# Swapping side chains on a minibinder for an archaeal elongation factor

An aspartate stands out on one helix of the target, ringed by glutamine, tyrosine and arginine side chains from the starting binder. The target is a transcription elongation factor (possibly one domain of it) from an unclassified Candidatus Bathyarchaeota, and the binder is a helical protein of 94 residues.

Target sequence: MGRRRKKEEKIIRKTLPELFLCPNCAKNSIKVTIDPKNNLAGIRCSACHLHGRITIEPNTAPVDAYSIFVDKYYEEEATHKVG

Starting binder: SPMSDEEGAAFIEEFKRRFRRGEPAQLQVPVYRVIERMPTPLVRALLEYIDRELEMLERMEPDEERREYVEHTYRLLRRIRNRLVERIERRERQ

The two are predicted to dock like this:
């Protein structure tokens, strides 16, 4: 990894976040809990108490479960919104 | 309320800064909150940036320590990308 690839240095973060931005209240308060035995992820906001459960594939990381949940949140919001 | 060109450009610059810091998961909600308000040319500009970053990620050969991060970043950017494409296509039909 020479000095020729500055962009790679900017992307090479080793850690993934444990708290995520809430799609409802915009606070950094979403926590993801993985239940690998049942292929479920629980998503919960400690600030506005938004919560949900989603079915996940084996070995899904918390960040991937979060991103799936966010997609579902906005799909459901669009379905229920009139304008 | 529609976003101005200046506000849209500032959003894109902030997106780039936060992405360079390694926080792509934190960018999904901000994009989705503004996507309908952002001028379409700026949505295209953000899409072009994301496509370049996806190409870089596809060519990376990360070591074991970084592999999980690169894979998750790739999947997150793909989700954001798909939403931007849908937004552009929807406006072209109208």
């Amino acid at each position: 990894m020479g000095r020729r690839r500055k962009k790679e240095e900017k992307i090479i973060r080793k850690t993934l976040p444990e708290l995520f931005l809430c799609p409802n209240c915009a606070k950094n308060s979403i926590k993801v809990t993985i239940d690998p035995k049942n292929n479920l992820a629980g998503i919960r906001c400690s600030a506005c108490h938004l919560h949900g459960r989603i079915t996940i594939e084996p070995n899904t990381a918390p960040v991937d479960a979060y991103s799936i949940f966010v997609d579902k949140y906005y799909e459901e919001e669009a379905t229920h919104k009139v304008g | 309320s529609p976003m101005s060109d200046e506000e849209g450009a500032a959003f894109i610059e902030e997106f780039k800064r936060r992405f360079r810091r390694g926080e792509p998961a934190q960018l999904q909600v901000p994009v989705y909150r503004v996507i309908e308000r952002m001028p379409t040319p700026l949505v295209r500009a953000l899409l072009e940036y994301i496509d370049r970053e996806l190409e870089m990620l596809e060519r990376m050969e990360p070591d074991e320590e970084r592999r999980e991060y690169v894979e998750h970043t790739y999947r997150l950017l793909r989700r954001i990308r798909n939403r931007l494409v849908e937004r552009i296509e929807r406006r072209e039909r109208q």

The structures and every gain or loss in binding are computed, with no measurement to confirm them. In each round a script makes swaps in the incumbent, the best binder so far, and they carry forward only if the variant outperforms it.

## Round 1: E to D at position 71

Binder E71, on helix 4, has no lasting contact with the target. Shortened to aspartate, it outperforms the start in silico, and the swap is kept. The new residue has no steady partner either, so the contacts leave the gain unexplained.

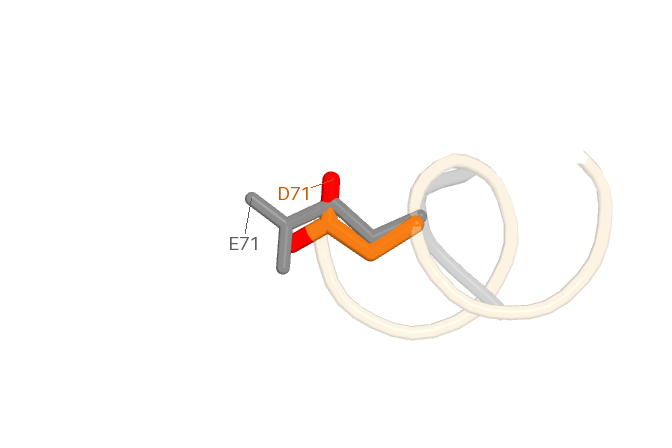
E to D at position 71, old side chain gray and new orange; target residues, otherwise blue, are too distant to draw. The close-ups each come from a single predicted structure, whose polar contacts are dashed; the discussion ignores those that don't recur across predictions.

## Round 2: R to Y at position 75

Binder R75, on helix 4, forms a salt bridge with target D64. The tyrosine variant scores far below the incumbent. Its ring rests against D64 but cannot pair with the charge, which probably explains the drop. Binder Q26 also loses hydrogen bonds.

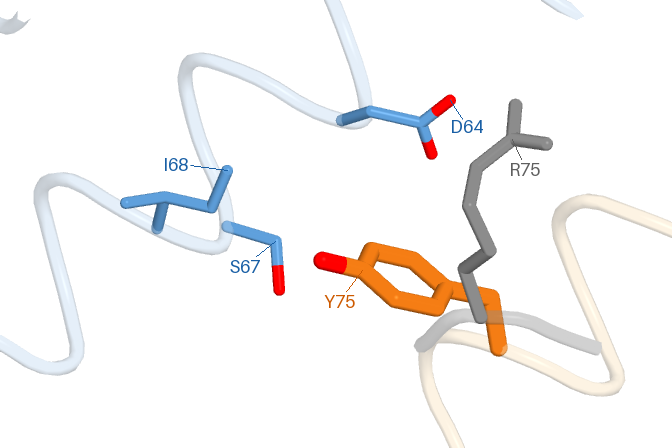
R to Y at position 75, with target D64, S67 and I68.

## Round 3: E to R at position 36, H to M at position 72

Binder E36, on helix 2, has no steady partner, while H72, on helix 4, touches target V63 and hydrogen-bonds to D64. By the model, the variant is more likely to bind, and both swaps carry forward.

R36 stays free, M72 settles against target L16, P17 and V63, and binder L76 and R79 gain contacts. Methionine plausibly suits this greasy patch better than histidine, though neither swap is tested alone.

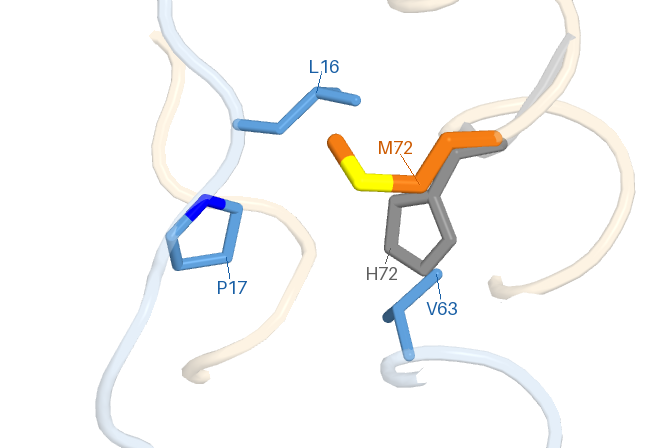
H to M at position 72, old binder laid onto the new pose, with target L16, P17 and V63.

## Round 4: D to E at position 71, M to R at position 72

Binder D71 is unengaged, and M72 covers target L16, P17 and V63. This pair underperforms in silico. The pose shifts, and R72 keeps only V63. A charge may sit poorly on that patch, but undoing the first round's swap could also contribute.

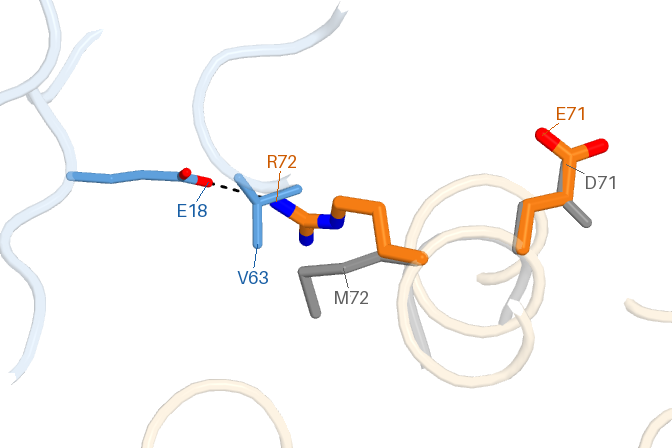
D to E at position 71 and M to R at position 72, old binder laid onto the new pose, with target E18 and V63.

## Round 5: E to L at position 23, R to S at position 75

Binder loop residue E23 has no steady contact, whereas R75 lies against target D64 and pairs with its charge. The result scores far below the incumbent, and no reliable complex emerges. Losing the salt bridge is the likelier cause, since serine is short and neutral.

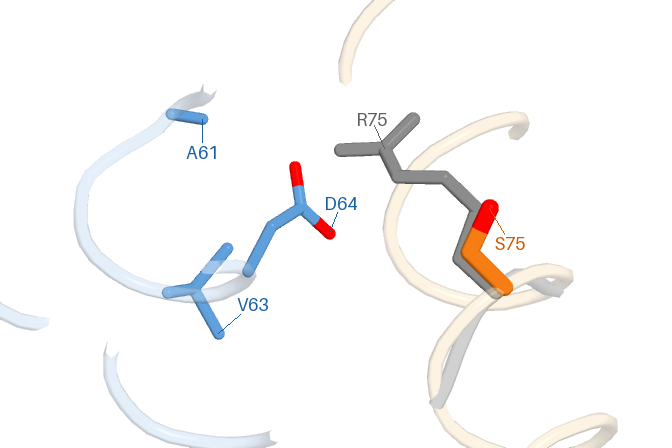
R to S at position 75, laid onto the earlier pose, with target A61, V63 and D64.

## Round 6: E to Q at position 53, R to V at position 79

Binder E53, on helix 3, is free of the target. R79, on helix 4, runs along target S67, I68 and D71, hydrogen-bonding to the serine and forming a salt bridge with the aspartate. The model finds this variant far less likely to bind and cannot place it with confidence. Valine lacks arginine's reach and charge, which probably matters more than the swap at 53.

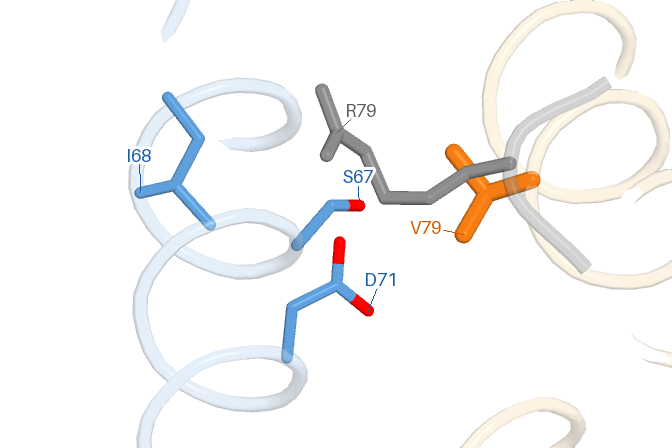
R to V at position 79, with target S67, I68 and D71.

## Round 7: E to R at position 68, R to F at position 75

On binder helix 4, E68 touches target L16 and R75 pairs with target D64. Together the swaps underperform badly in silico, leaving the pose uncertain. Removing the charge at 75 is again the suspect, although R68 may share the blame.

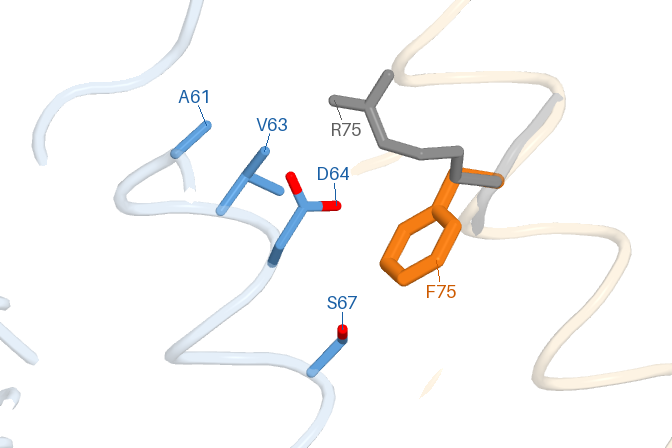
R to F at position 75, laid onto the earlier pose, with target A61, V63, D64 and S67.

## Round 8: G to N at position 22, Q to E at position 28

Binder loop residue G22 has no regular partner. Q28, on helix 2, lies against target S67 and V70 and hydrogen-bonds to D71 and the S67 backbone. The variant scores far below the incumbent.

N22 stays unengaged. E28 hydrogen-bonds to target S67 but puts a negative charge beside target D71, so repulsion is the likely cost.

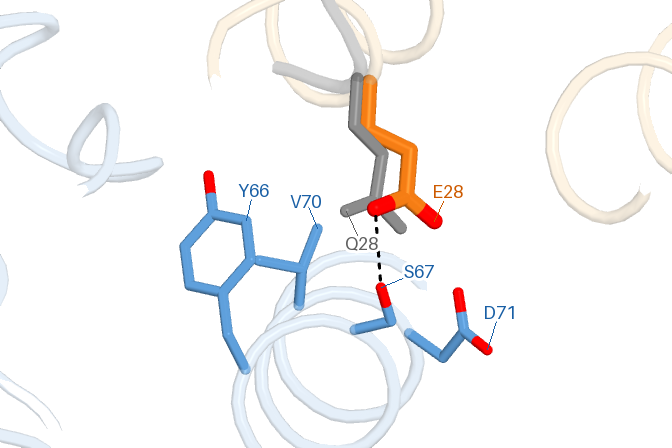
Q to E at position 28, with target Y66, S67, V70 and D71.

## Round 9: V to D at position 29

Binder V29, on helix 2, nestles among target L21, P23 and V70. With aspartate there, the model makes binding far less likely and gives no trustworthy pose. Stripping water from a carboxylate to fit this nonpolar pocket is presumably too expensive.

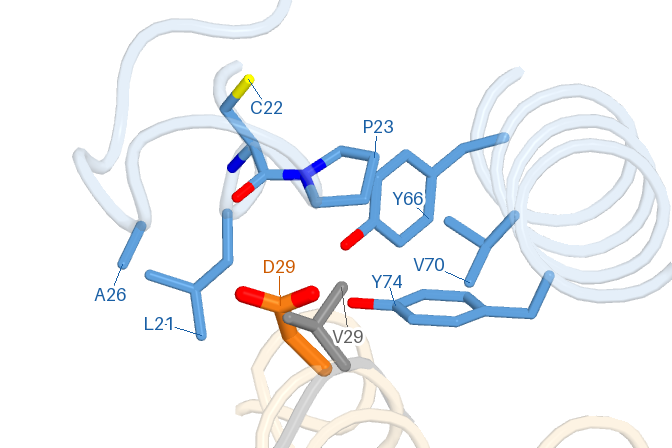
V to D at position 29, laid onto the earlier pose, with target residues including L21, P23 and V70.

## Round 10: R to N at position 33, M to F at position 72

Binder R33, on helix 2, hydrogen-bonds to the backbone of target P23 and N24 and touches Y74. M72 covers target L16, P17 and V63. The variant scores about level with the incumbent, which stays.

N33 touches and hydrogen-bonds to target Y74, while F72 reaches only target V63. Both swaps may be tolerated, or their effects may cancel.

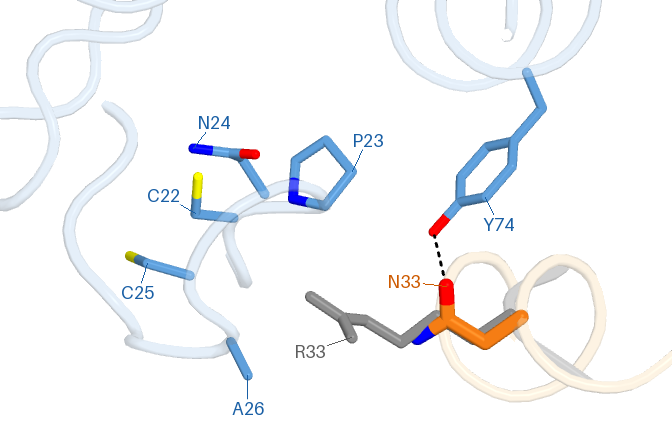
R to N at position 33, with target residues including P23, N24 and Y74.

## Round 11: A to Q at position 25, E to R at position 61

Both positions lie in binder loops, where A25 touches target F20 and E61 has no steady contact. This variant outperforms the incumbent in silico and replaces it.

Q25 spans target P17 and F20, while R61 stays free. Binder F19 now meets target K10, and R20 and R21 make backbone hydrogen bonds with target I11 and R13. Glutamine's reach may help, as may added positive charge acting at a distance, but the credit cannot be divided.

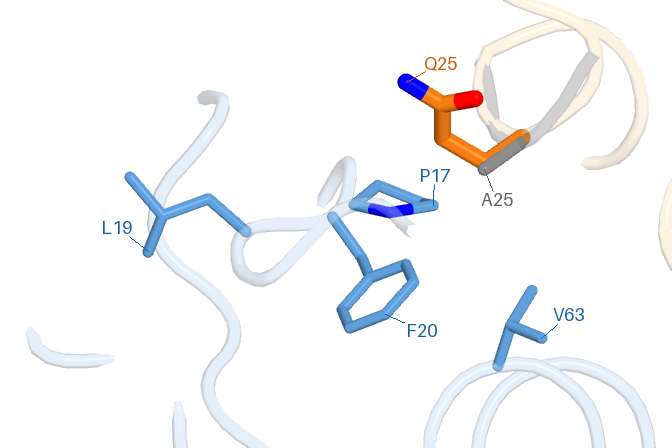
A to Q at position 25, with target P17, L19, F20 and V63.

## Round 12: Y to M at position 69

Binder Y69, on helix 4, leans on I12 and R13 of the target's N-terminal loop. Methionine scores below the incumbent. It keeps those contacts and adds target L16 and P17, but binder F19 and R20 lose target K10 and I11. The ring may position the loop better than a flexible chain does.

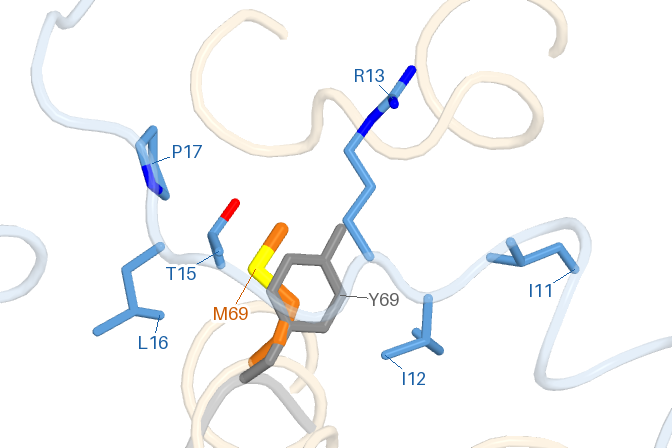
Y to M at position 69, with target residues including I12, R13, L16 and P17.

## Round 13: Y to R at position 69

The same tyrosine, lying against target I12 and R13, becomes arginine. By the model, binding is less likely. R69 touches target R13 and L16 and hydrogen-bonds to the T15 backbone, but its charge sits near that of R13. Repulsion may add to the cost of losing the ring, and the same F19 and R20 contacts disappear.

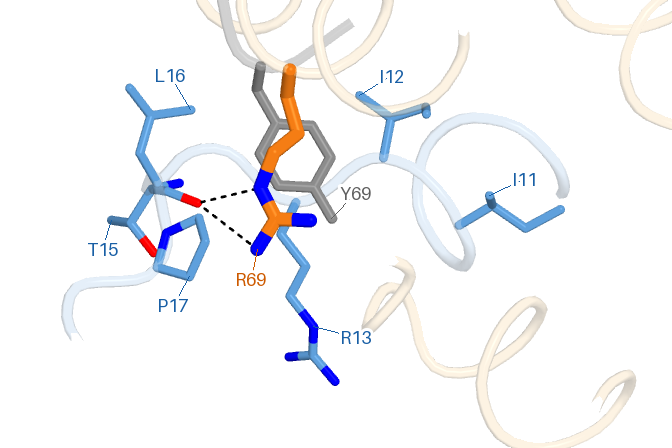
Y to R at position 69, with target residues including R13, T15 and L16.

## Round 14: R to K at position 79

Binder R79 engages target S67, I68 and D71. Lysine underperforms in silico. It preserves the salt bridge but gives up the hydrogen bond to S67 and the contact with I68, suggesting that arginine's broad guanidinium group offers more than charge.

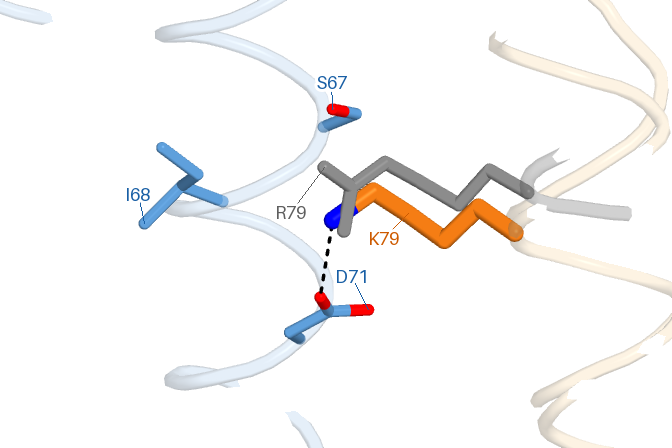
R to K at position 79, with target S67, I68 and D71.

## Round 15: Q to E at position 26, Y to N at position 69

Binder loop residue Q26 rests on target L21, and Y69 on target I12 and R13. The pair scores far below the incumbent.

E26 hydrogen-bonds to target N28, and N69 touches target L16 and bonds to the backbone of R13 and T15. These gains apparently fail to replace the ring and the lost hold on target K10 and I11, though either swap could be responsible.

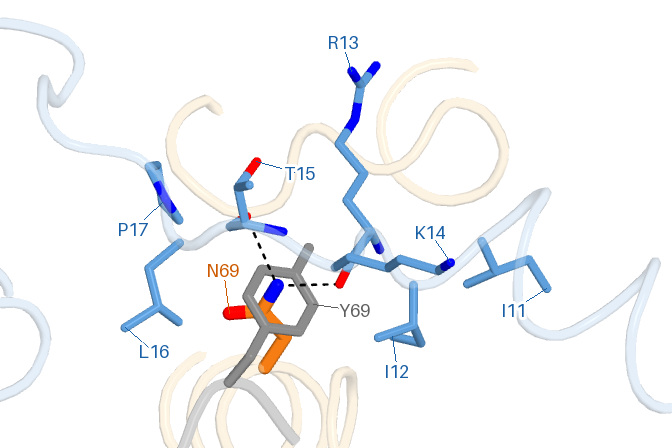
Y to N at position 69, with target residues including R13, T15 and L16.

## Round 16: R to M at position 66

Binder R66, on helix 4, hydrogen-bonds to the backbone of target I12 and lies against I12 and the similarly charged K14. Methionine is far less likely to bind, by the model. It touches target I12 and R13 but cannot donate that hydrogen bond, and binder F19, R20 and R21 lose contacts with the loop. The arginine probably helps pin this stretch in place.

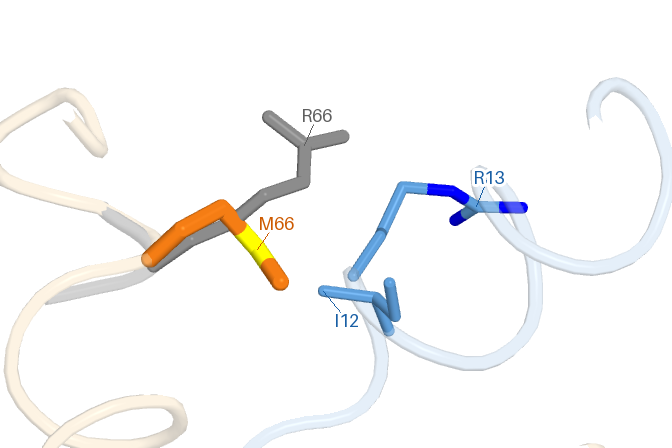
R to M at position 66, old binder laid onto the new pose, with target I12 and R13.

## Round 17: Q to L at position 26, Y to E at position 69

In the incumbent, Q26 touches target L21, and Y69 touches target I12 and R13. The variant underperforms by a wide margin in silico. L26 keeps its partner, but E69 only grazes target K14, and binder R66 loses its backbone hydrogen bond. Losing the tyrosine looks the likelier cause.

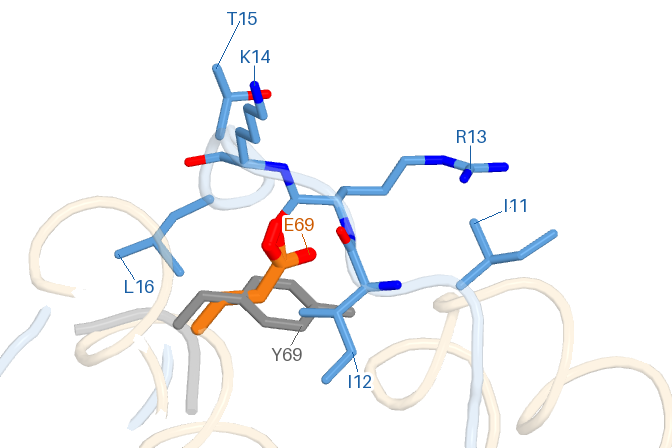
Y to E at position 69, with target residues including I12, R13 and K14.

## Round 18: R to V at position 66

Valine replaces the arginine that holds the backbone of target I12 and lies along K14. It scores below the incumbent. The pose shifts, V66 touches target I11, and binder F19, R20 and R21 again lose contacts. As with methionine, nonpolar contact seems a poor substitute for the hydrogen bond.

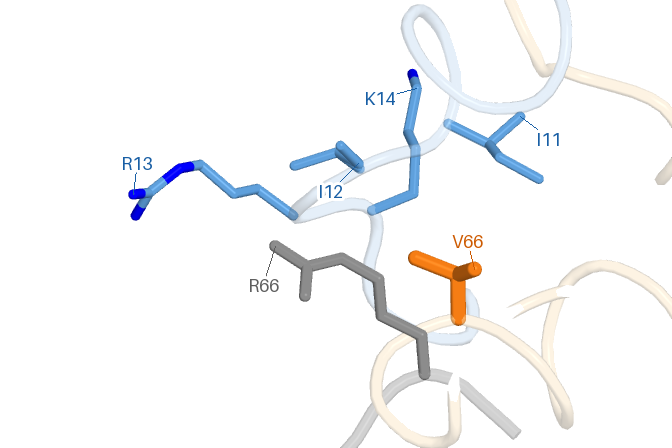
R to V at position 66, with target I11, I12, R13 and K14.

## Round 19: Q to N at position 25, E to M at position 65

Binder Q25 sits on target P17 and F20, while E65, on helix 4, forms a salt bridge with target K14. The model rates this variant far less likely to bind.

N25 keeps its partners and adds hydrogen bonds to target L19, L21 and N28. M65 touches K14 without pairing with its charge, and binder F19, R20 and R21 lose loop contacts. The missing salt bridge or a rearranged binder loop could each explain the drop.

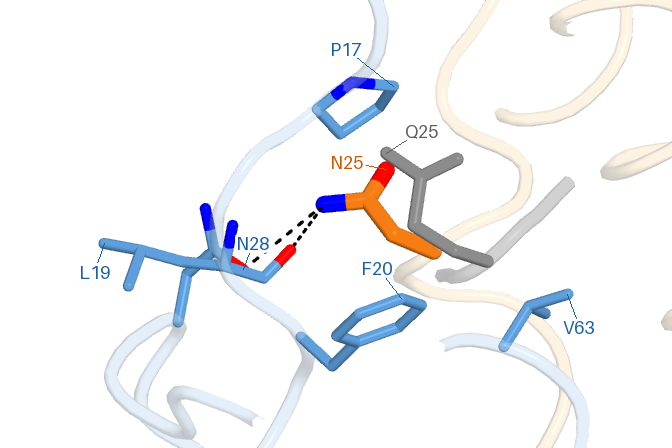
Q to N at position 25, with target P17, L19, F20, N28 and V63.

## What this target wants from a binder

The best design comes from round 11 and scores far above the start, with a confidently predicted interface. It carries A to Q at position 25, E to R at positions 36 and 61, E to D at position 71 and H to M at position 72.

Final binder: SPMSDEEGAAFIEEFKRRFRRGEPQQLQVPVYRVIRRMPTPLVRALLEYIDRELEMLERMRPDEERREYVDMTYRLLRRIRNRLVERIERRERQ

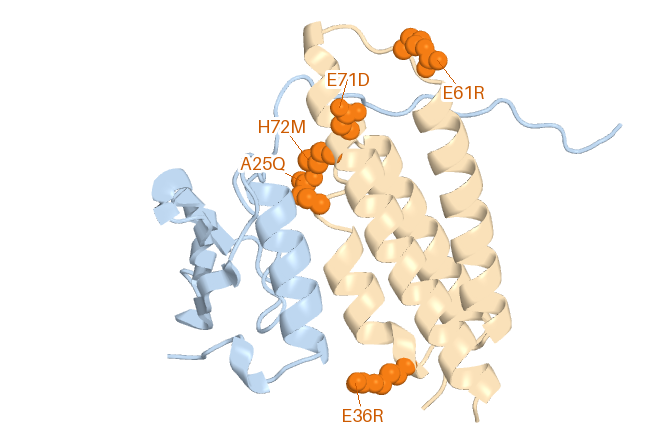
The final complex, target pale blue and binder pale orange, with side chains that differ from the start as orange spheres.

Against the target's acidic helix, the predictions favor arginines at binder positions 75 and 79, facing target D64 and D71, with a neutral glutamine at 28. On the nonpolar surfaces they favor valine at 29 and a hydrophobic residue such as methionine at 72. Along the target's N-terminal loop they favor binder R66 and Y69, with Q25 and E65 supported only by paired swaps.

They disfavor acids at 28 and 29, neutral residues at 75 and 79, and swaps that add local contacts while breaking the backbone pairing between binder R20 and target I11.